Interviewer: What is the target?

Designer: A phage tail assembly chaperone from Pseudomonas japonica, possibly just one domain of it.

Interviewer: Its sequence is MKFYSPSTGGFYCPVIHKKSMPADVIEISDAQHQEFLLGLSGGKRLDVDQDGTLILMDASVDLEAIERSWRDAELSRVAWLRDRHRDESDMQLQTTLTVEQFAALLAYMQLLRDWPQAPAFPHTAQRPETPNWISIQAR

The starting design, a 64-residue minibinder, is MSDMERIMRLLKKEELTESEADEAIRLAKKLGNFARQMLRGDDGNMYLDVIYKGKEYLHKIIKN

Predicted starting complex, target first:
């Protein structure tokens, strides 16, 4: 039977810590203690969620947030190209993008929407490939 | 004596000298899957706490 104090970041054992145990300790099982210690030695961190439950945070959690933010920003960066093409087509104007370019744009946008479910997520080097011509057109 | 036999022999002792605790830590790091930490008790003594396969081994560290 062990205890963890979020305020000190320390583990406490009732056998040897009778007077020094902080008031904010949370009881943990021996199985939890073993898993938390192994996770901490492996570079993870221990945190308390909004329900007061101890959770072992993976370093990749921050990378997941970064990749979702990138995906959202990239969708925003190129959405005007889709909107312009649709406006031009609806007005029966000559479109700025070719049919092939528009199809590639829609496919890219769908890959972006699906990025968080991709097997390679959240590895930055394996982001959906941007068609070369988008960088010329987009700001 | 294998590293596994040696560490298990150390962990079965009631107390460890400083040198024995250092050896146990070194073996635990080499072998893997030994959760371990150093604790300072209310009595002022240092303790080595090791957890392996769900079993806890808590040892007061005494002078050599």
């Amino acid at each position: 039977m062990k205890f963890y104090s979020p305020s000190t970041g320390g583990f406490y054992c009732p056998v040897i810590h009778k007077k020094s145990m902080p008031a904010d300790v949370i009881e943990i099982s021996d199985a939890q203690h073993q898993e938390f210690l192994l996770g901490l030695s492996g570079g993870k961190r221990l945190d308390v969620d909004q329900d007061g439950t101890l959770i072992l945070m993976d370093a990749s959690v921050d990378l997941e947030a970064i990749e979702r933010s990138w995906r959202d920003a990239e969708l925003s960066r190129v959405a005007w190209l889709r909107d312009r093409h649709r406006d031009e087509s609806d007005m029966q104007l000559q479109t700025t993008l070719t049919v092939e370019q528009f199809a590639a744009l829609l496919a890219y946008m769908q890959l972006l929407r699906d990025w968080p479910q991709a097997p390679a997520f959240p590895h930055t080097a394996q982001r959906p490939e941007t068609p070369n011509w988008i960088s010329i057109q987009a700001r | 004596m294998s590293d596994m036999e040696r560490i298990m022999r150390l962990l079965k002792k009631e107390e460890l000298t400083e040198s024995e605790a250092d050896e146990a830590i070194r073996l635990a790091k080499k072998l893997g899957n030994f959760a371990r930490q150093m604790l300072r008790g209310d009595d002022g003594n240092m303790y080595l706490d090791v957890i392996y396969k769900g079993k806890e081994y808590l040892h007061k560290i005494i002078k050599n």

Where is the site?

Designer: It spans the target's strand residues Lys2 and Phe11, a loop region from Cys13 to Ser20, and a helical face from Asp30 to Leu38. Every structure and binding effect here comes from computation, not experiment.

Interviewer: Binder Arg36 only grazes target Leu37. In which direction does R36Y push predicted binding?

Designer: Nowhere much. Tyrosine also just grazes Leu37, so the position seems peripheral. The start remains our working design, the best so far.

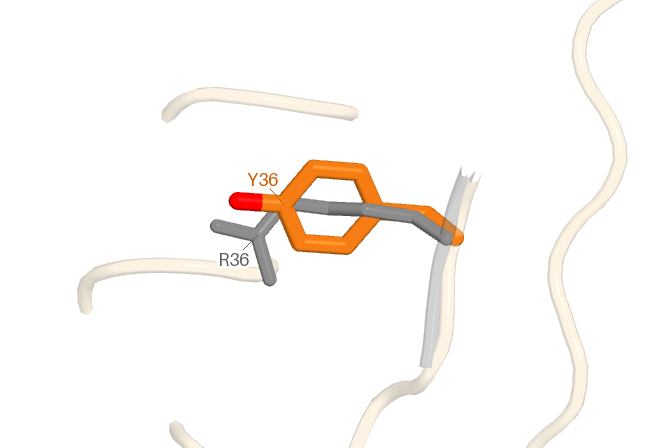
R36Y, with no target residue close enough to draw; close-ups show old side chains in gray, new ones in orange and target residues in blue. The close-ups each come from a single predicted structure, whose polar contacts are dashed; some don't hold up in repeat predictions, and the text doesn't count them.

Interviewer: Take Q37I+D42M. Binder Gln37 rests on target Phe11 and Leu37, while binder Asp42 hydrogen-bonds to target Ile16, Lys18, Lys19 and Ser20. Is predicted binding better, worse or the same?

Designer: Worse, with no reliable binding pose. Methionine cannot reproduce aspartate's side-chain hydrogen bonds, a plausible cause, though either mutation could be responsible.

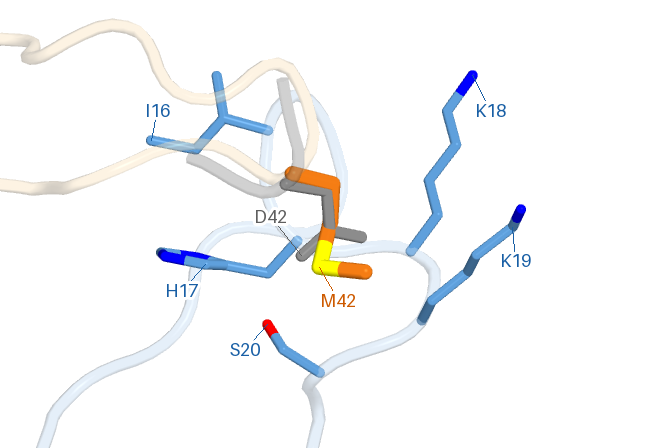
D42M overlaid on the earlier pose, with the target loop from Ile16 to Ser20.

Interviewer: Binder Leu39 packs against target Ile16 and His17. Characterise the predicted outcome of L39Y.

Designer: Impaired binding, and the placement becomes uncertain. The ring may be too bulky for leucine's space.

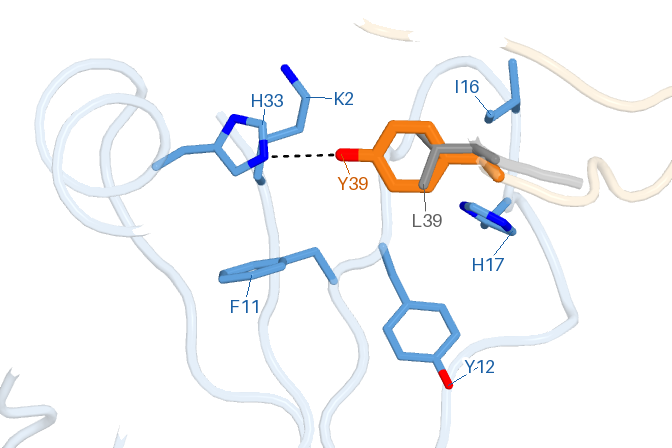
L39Y near target Phe11, Ile16 and His17.

Interviewer: Binder Asn33 brushes target Leu38, and binder Tyr52 has no consistent contact. Which way does N33D+Y52F move the prediction?

Designer: Upward, so this becomes the working design. Neither new residue touches the target steadily. Binder Ile51 gains target Leu37 but loses target His33, binder Ala35 loses target Gln34, and binder Asp49 loses its salt bridge to target Lys2. These shifts don't explain the gain, and neither mutation can be credited alone.

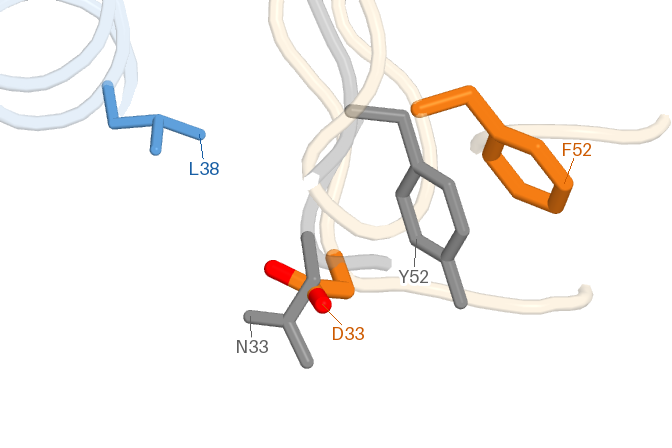
N33D+Y52F with target Leu38.

Interviewer: R36L+D42S changes the binder's peripheral Arg36 and loop-binding Asp42. How does its predicted binding compare with the working design's?

Designer: Far worse, without a dependable pose. Serine is shorter than aspartate and uncharged, so it may fail to hold the target loop, although R36L could contribute.

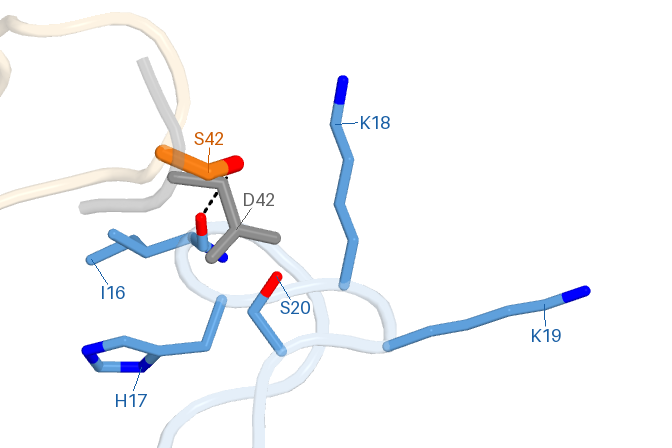
D42S beside target residues Ile16 to Ser20.

Interviewer: Binder Ala35 sits against target Leu37 and Leu38, and binder Leu58 skims target Cys13, Val15 and Ile16. Describe the predicted outcome of A35P+L58D.

Designer: Severely impaired binding, with no convincing arrangement. Both mutations could disturb the binder's strands: proline lacks a backbone NH, and aspartate puts charge in place of a hydrophobic group.

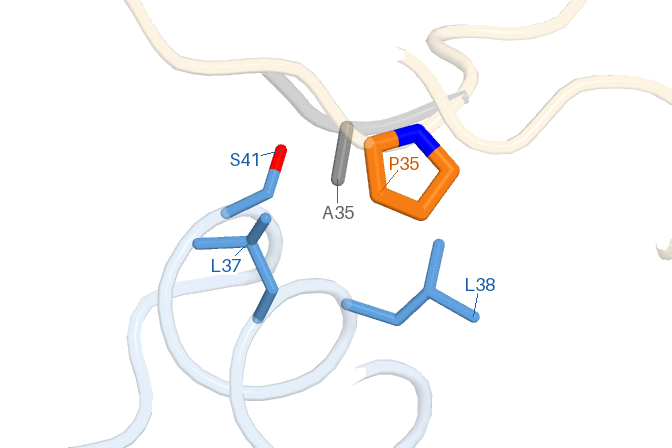
A35P overlaid on the earlier pose, near target Leu37, Leu38 and Ser41.

Interviewer: Binder Phe34 lightly touches target Leu38 and Ser41, and binder Lys55 grazes target Gln34. Where does F34I+K55Q send predicted binding?

Designer: Sharply downward, and the pose is unresolved. Such faint contacts don't explain it; perhaps the binder's own fold suffers.

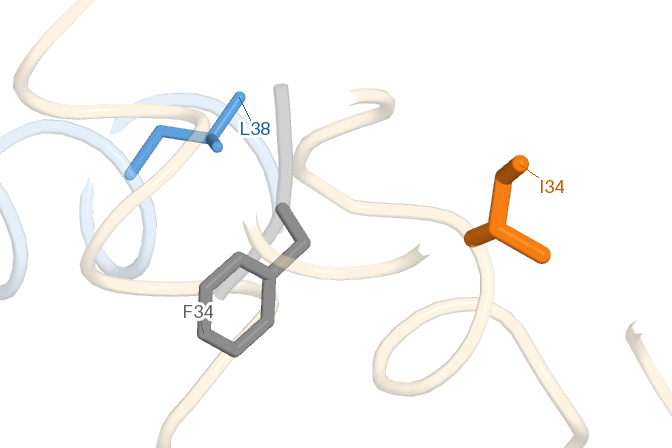
F34I overlaid on the earlier pose, beside target Leu38.

Interviewer: Binder Arg40 hydrogen-bonds through its backbone to target His17, and binder Glu56 forms a salt bridge with target Lys2. Is R40N+E56Q predicted to be better, worse or the same?

Designer: Worse, with no trustworthy pose. Glutamine gives up the charge pairing, which may matter, but its effect can't be separated from that of R40N.

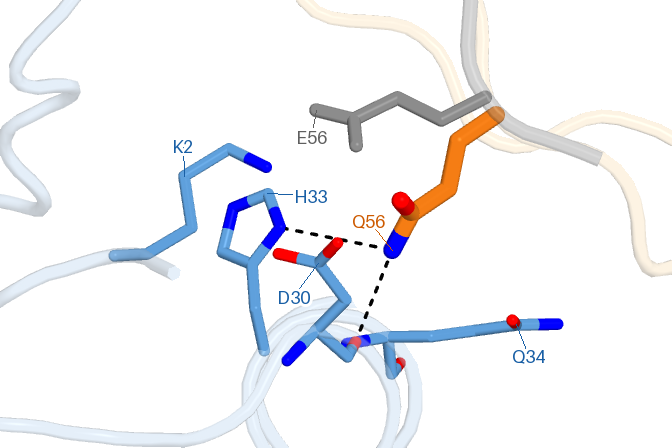
E56Q with target Lys2, Asp30, His33 and Gln34.

Interviewer: A35I+G54Y alters binder Ala35, against the target's two helical leucines, and binder Gly54, just touching target Gln34. What is the computed outcome?

Designer: Greatly impaired binding, and no clear placement. Isoleucine might crowd the helix, or the binder's loop might need glycine's flexibility.

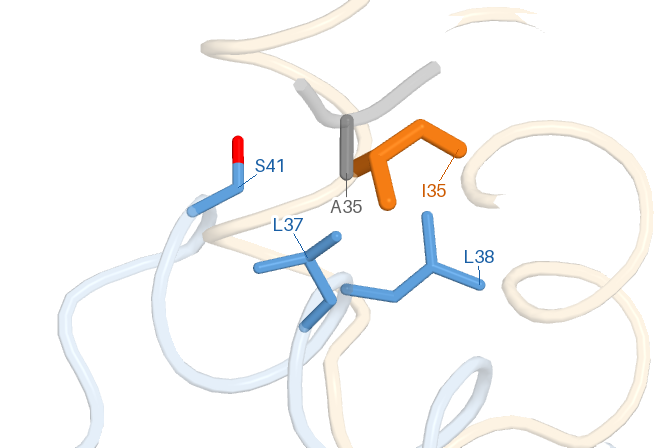
A35I overlaid on the earlier pose, near target Leu37, Leu38 and Ser41.

Interviewer: Binder Tyr47 lies against target Ile16. In which direction does Y47V push predicted binding?

Designer: Steeply downward, leaving no reliable pose. This mutation acts alone, so tyrosine matters here, probably because its ring covers Ile16 where valine cannot reach.

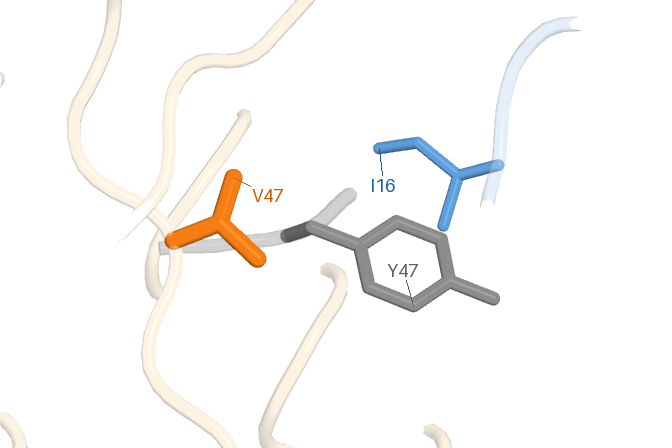
Y47V overlaid on the earlier pose, with target Ile16.

Interviewer: A35S+D42N changes the binder's Ala35, on the target helix, and Asp42, on the target loop. Better, worse or the same in the prediction?

Designer: Much worse, and the binder finds no definite position. Serine brings polarity to a hydrophobic patch, while asparagine swaps a hydrogen-bond acceptor for a donor. Either could hurt.

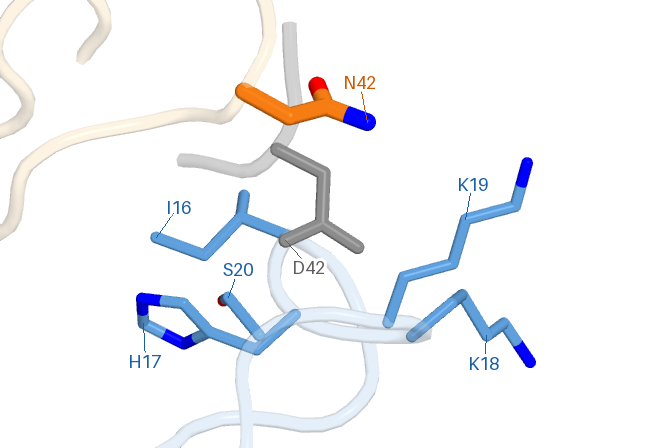
D42N overlaid on the earlier pose, with target residues Ile16 to Ser20.

Interviewer: Binder Leu39 and Tyr47 both touch target Ile16. Characterise the predicted effect of L39N+Y47I.

Designer: Heavily impaired binding, with an uncertain pose. Both mutations probably strip hydrophobic cover from Ile16, in keeping with Y47V.

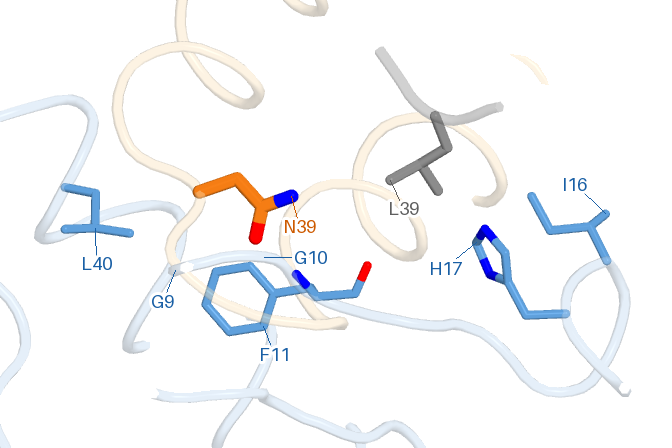
L39N overlaid on the earlier pose, near target Phe11, Ile16 and His17.

Interviewer: D42N+E56N replaces the binder acids facing the target loop and target Lys2. Which way does predicted binding go?

Designer: Far down, again without a credible pose. Polar contacts may weaken in both places. Every variant replacing Asp42 has fared worse, though each carries another mutation.

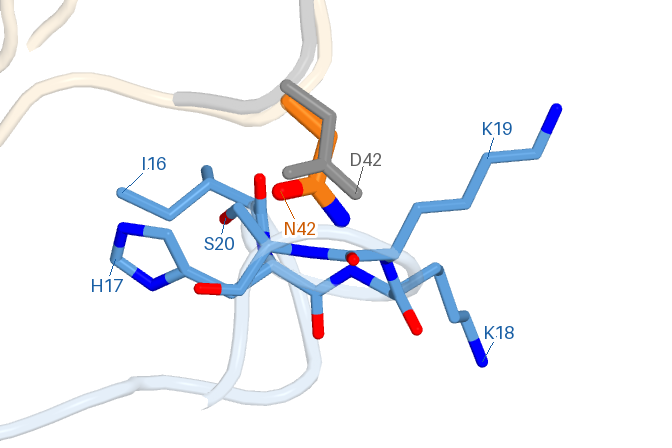
D42N overlaid on the earlier pose, beside the target's Ile16 to Ser20 loop.

Interviewer: Binder Ile51 packs against target Gln34 and Leu37. Is I51Y predicted to bind better, worse or the same?

Designer: Better, and it becomes the working design. Tyrosine keeps those contacts, extends to target Asp30 and His33, and hydrogen-bonds to target Lys2 and His33. Binder Asp49 regains its salt bridge to Lys2, though binder Leu39 loses target His17. The broader packing and added polar contacts probably account for the gain.

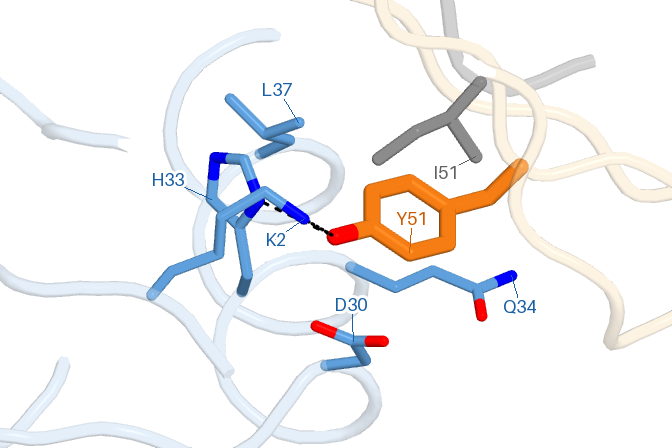
I51Y with target Lys2, Asp30, His33, Gln34 and Leu37.

Interviewer: Given those contacts of binder Tyr51, what is the predicted outcome of Y51L?

Designer: Drastically impaired binding, with no settled pose. Leucine cannot make the hydroxyl's hydrogen bonds, but isoleucine managed without them, so that is at most a partial explanation. Tyr51 stays.

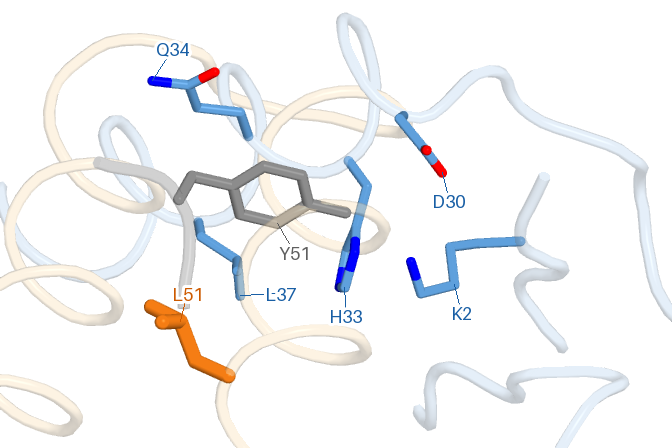
Y51L overlaid on the earlier pose, near target Lys2, His33 and Gln34.

Interviewer: Binder Tyr47 covers target Ile16, while binder Glu56 pairs with target Lys2 but lies near the like-charged target Asp30. Where does Y47I+E56K push the prediction?

Designer: Strongly downward, and the placement is unreliable. Losing the ring may be enough, judging by Y47V, and the new lysine could also repel Lys2.

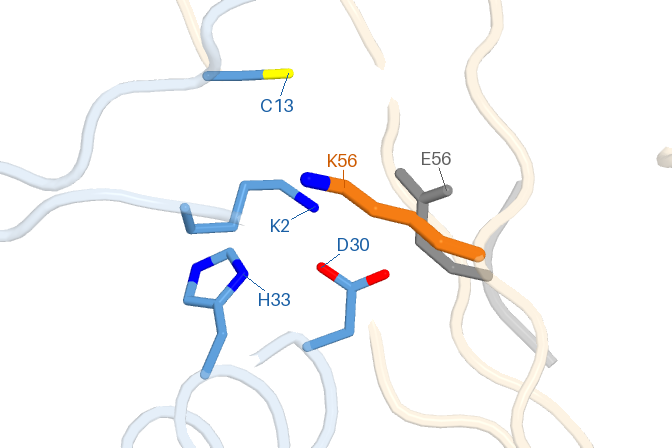
E56K overlaid on the earlier pose, near target Lys2, Asp30 and His33.

Interviewer: Binder Ala35 still touches target Leu37 and Leu38. Is A35V better, worse or the same for predicted binding?

Designer: About the same, so alanine stays. Valine adds target Gln34, but binder Gln37 loses target Phe11 and binder Tyr51 loses target Leu37. The gain and losses may cancel.

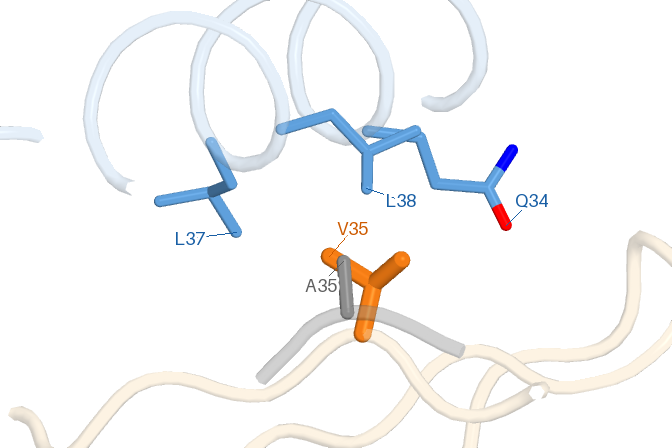
A35V against target Gln34, Leu37 and Leu38.

Interviewer: Binder Leu39 touches target Ile16, and binder Asp49 pairs with target Lys2. Describe the predicted result of L39M+D49E.

Designer: Impaired binding. Methionine reaches both Ile16 and target His17, and glutamate keeps the salt bridge, but binder Tyr51 loses its hydrogen bond to Lys2. The longer acid may shift that lysine, though methionine could share the blame.

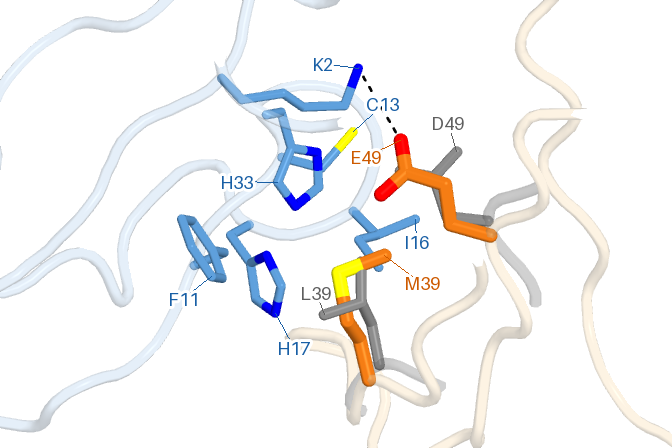
L39M+D49E near target Lys2, Phe11, Ile16 and His17.

Interviewer: Binder Tyr51 lies on the target helix and bonds to target Lys2 and His33; binder Glu56 pairs with Lys2 near target Asp30. In which direction does Y51L+E56S push predicted binding?

Designer: Upward, making it the working design. Leucine keeps the packing on target Asp30, His33, Gln34 and Leu37. Serine hydrogen-bonds to Lys2, rests against Asp30 and bonds to it through the backbone. Binder Asp33 now hydrogen-bonds to target Gln34, which binder Ala35 also touches again.

Since Y51L alone is so damaging in the prediction, E56S makes the difference with leucine present. It probably relieves repulsion from Asp30 and lets the binder sit closer while still engaging Lys2. Serine alongside Tyr51 is untested.

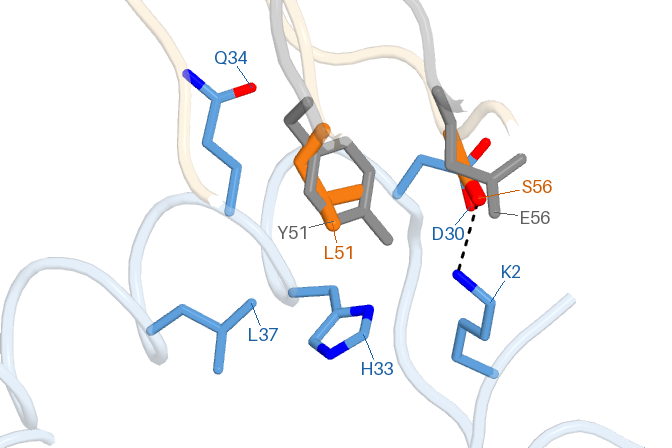
Y51L+E56S with target Lys2, Asp30, His33, Gln34 and Leu37.

Interviewer: Which design is best overall?

Designer: That one, carrying N33D+I51L+Y52F+E56S relative to the start. Its predicted binding is far better than the start's, and its interface is confidently modelled. The sequence is MSDMERIMRLLKKEELTESEADEAIRLAKKLGDFARQMLRGDDGNMYLDVLFKGKSYLHKIIKN

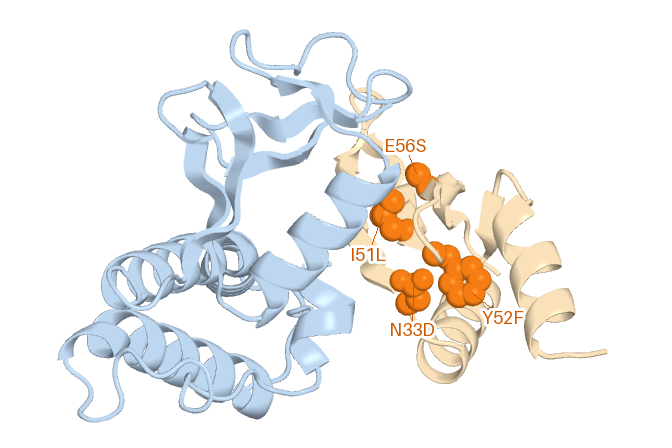
The final complex, with the target pale blue, the binder pale orange and side chains that differ from the start as orange spheres.

Interviewer: What does this target want from a binder?

Designer: At the target loop, the predictions favor hydrophobic cover for Ile16 from binder Leu39 and Tyr47. They also favor keeping binder Asp42, hydrogen-bonded along that loop, although its role is never isolated.

On the target helix, they favor alanine or valine at binder position 35, with binder Gln37 bridging target Phe11 and Leu37, and binder Asp33 and Gly54 supplying hydrogen bonds. Around target Lys2 and Asp30, they favor binder Asp49 and a matched pair at binder positions 51 and 56: tyrosine with glutamate or, better, leucine with serine.

They argue against a short branched residue at binder position 47, tyrosine at 39, and leucine at 51 while glutamate remains at 56.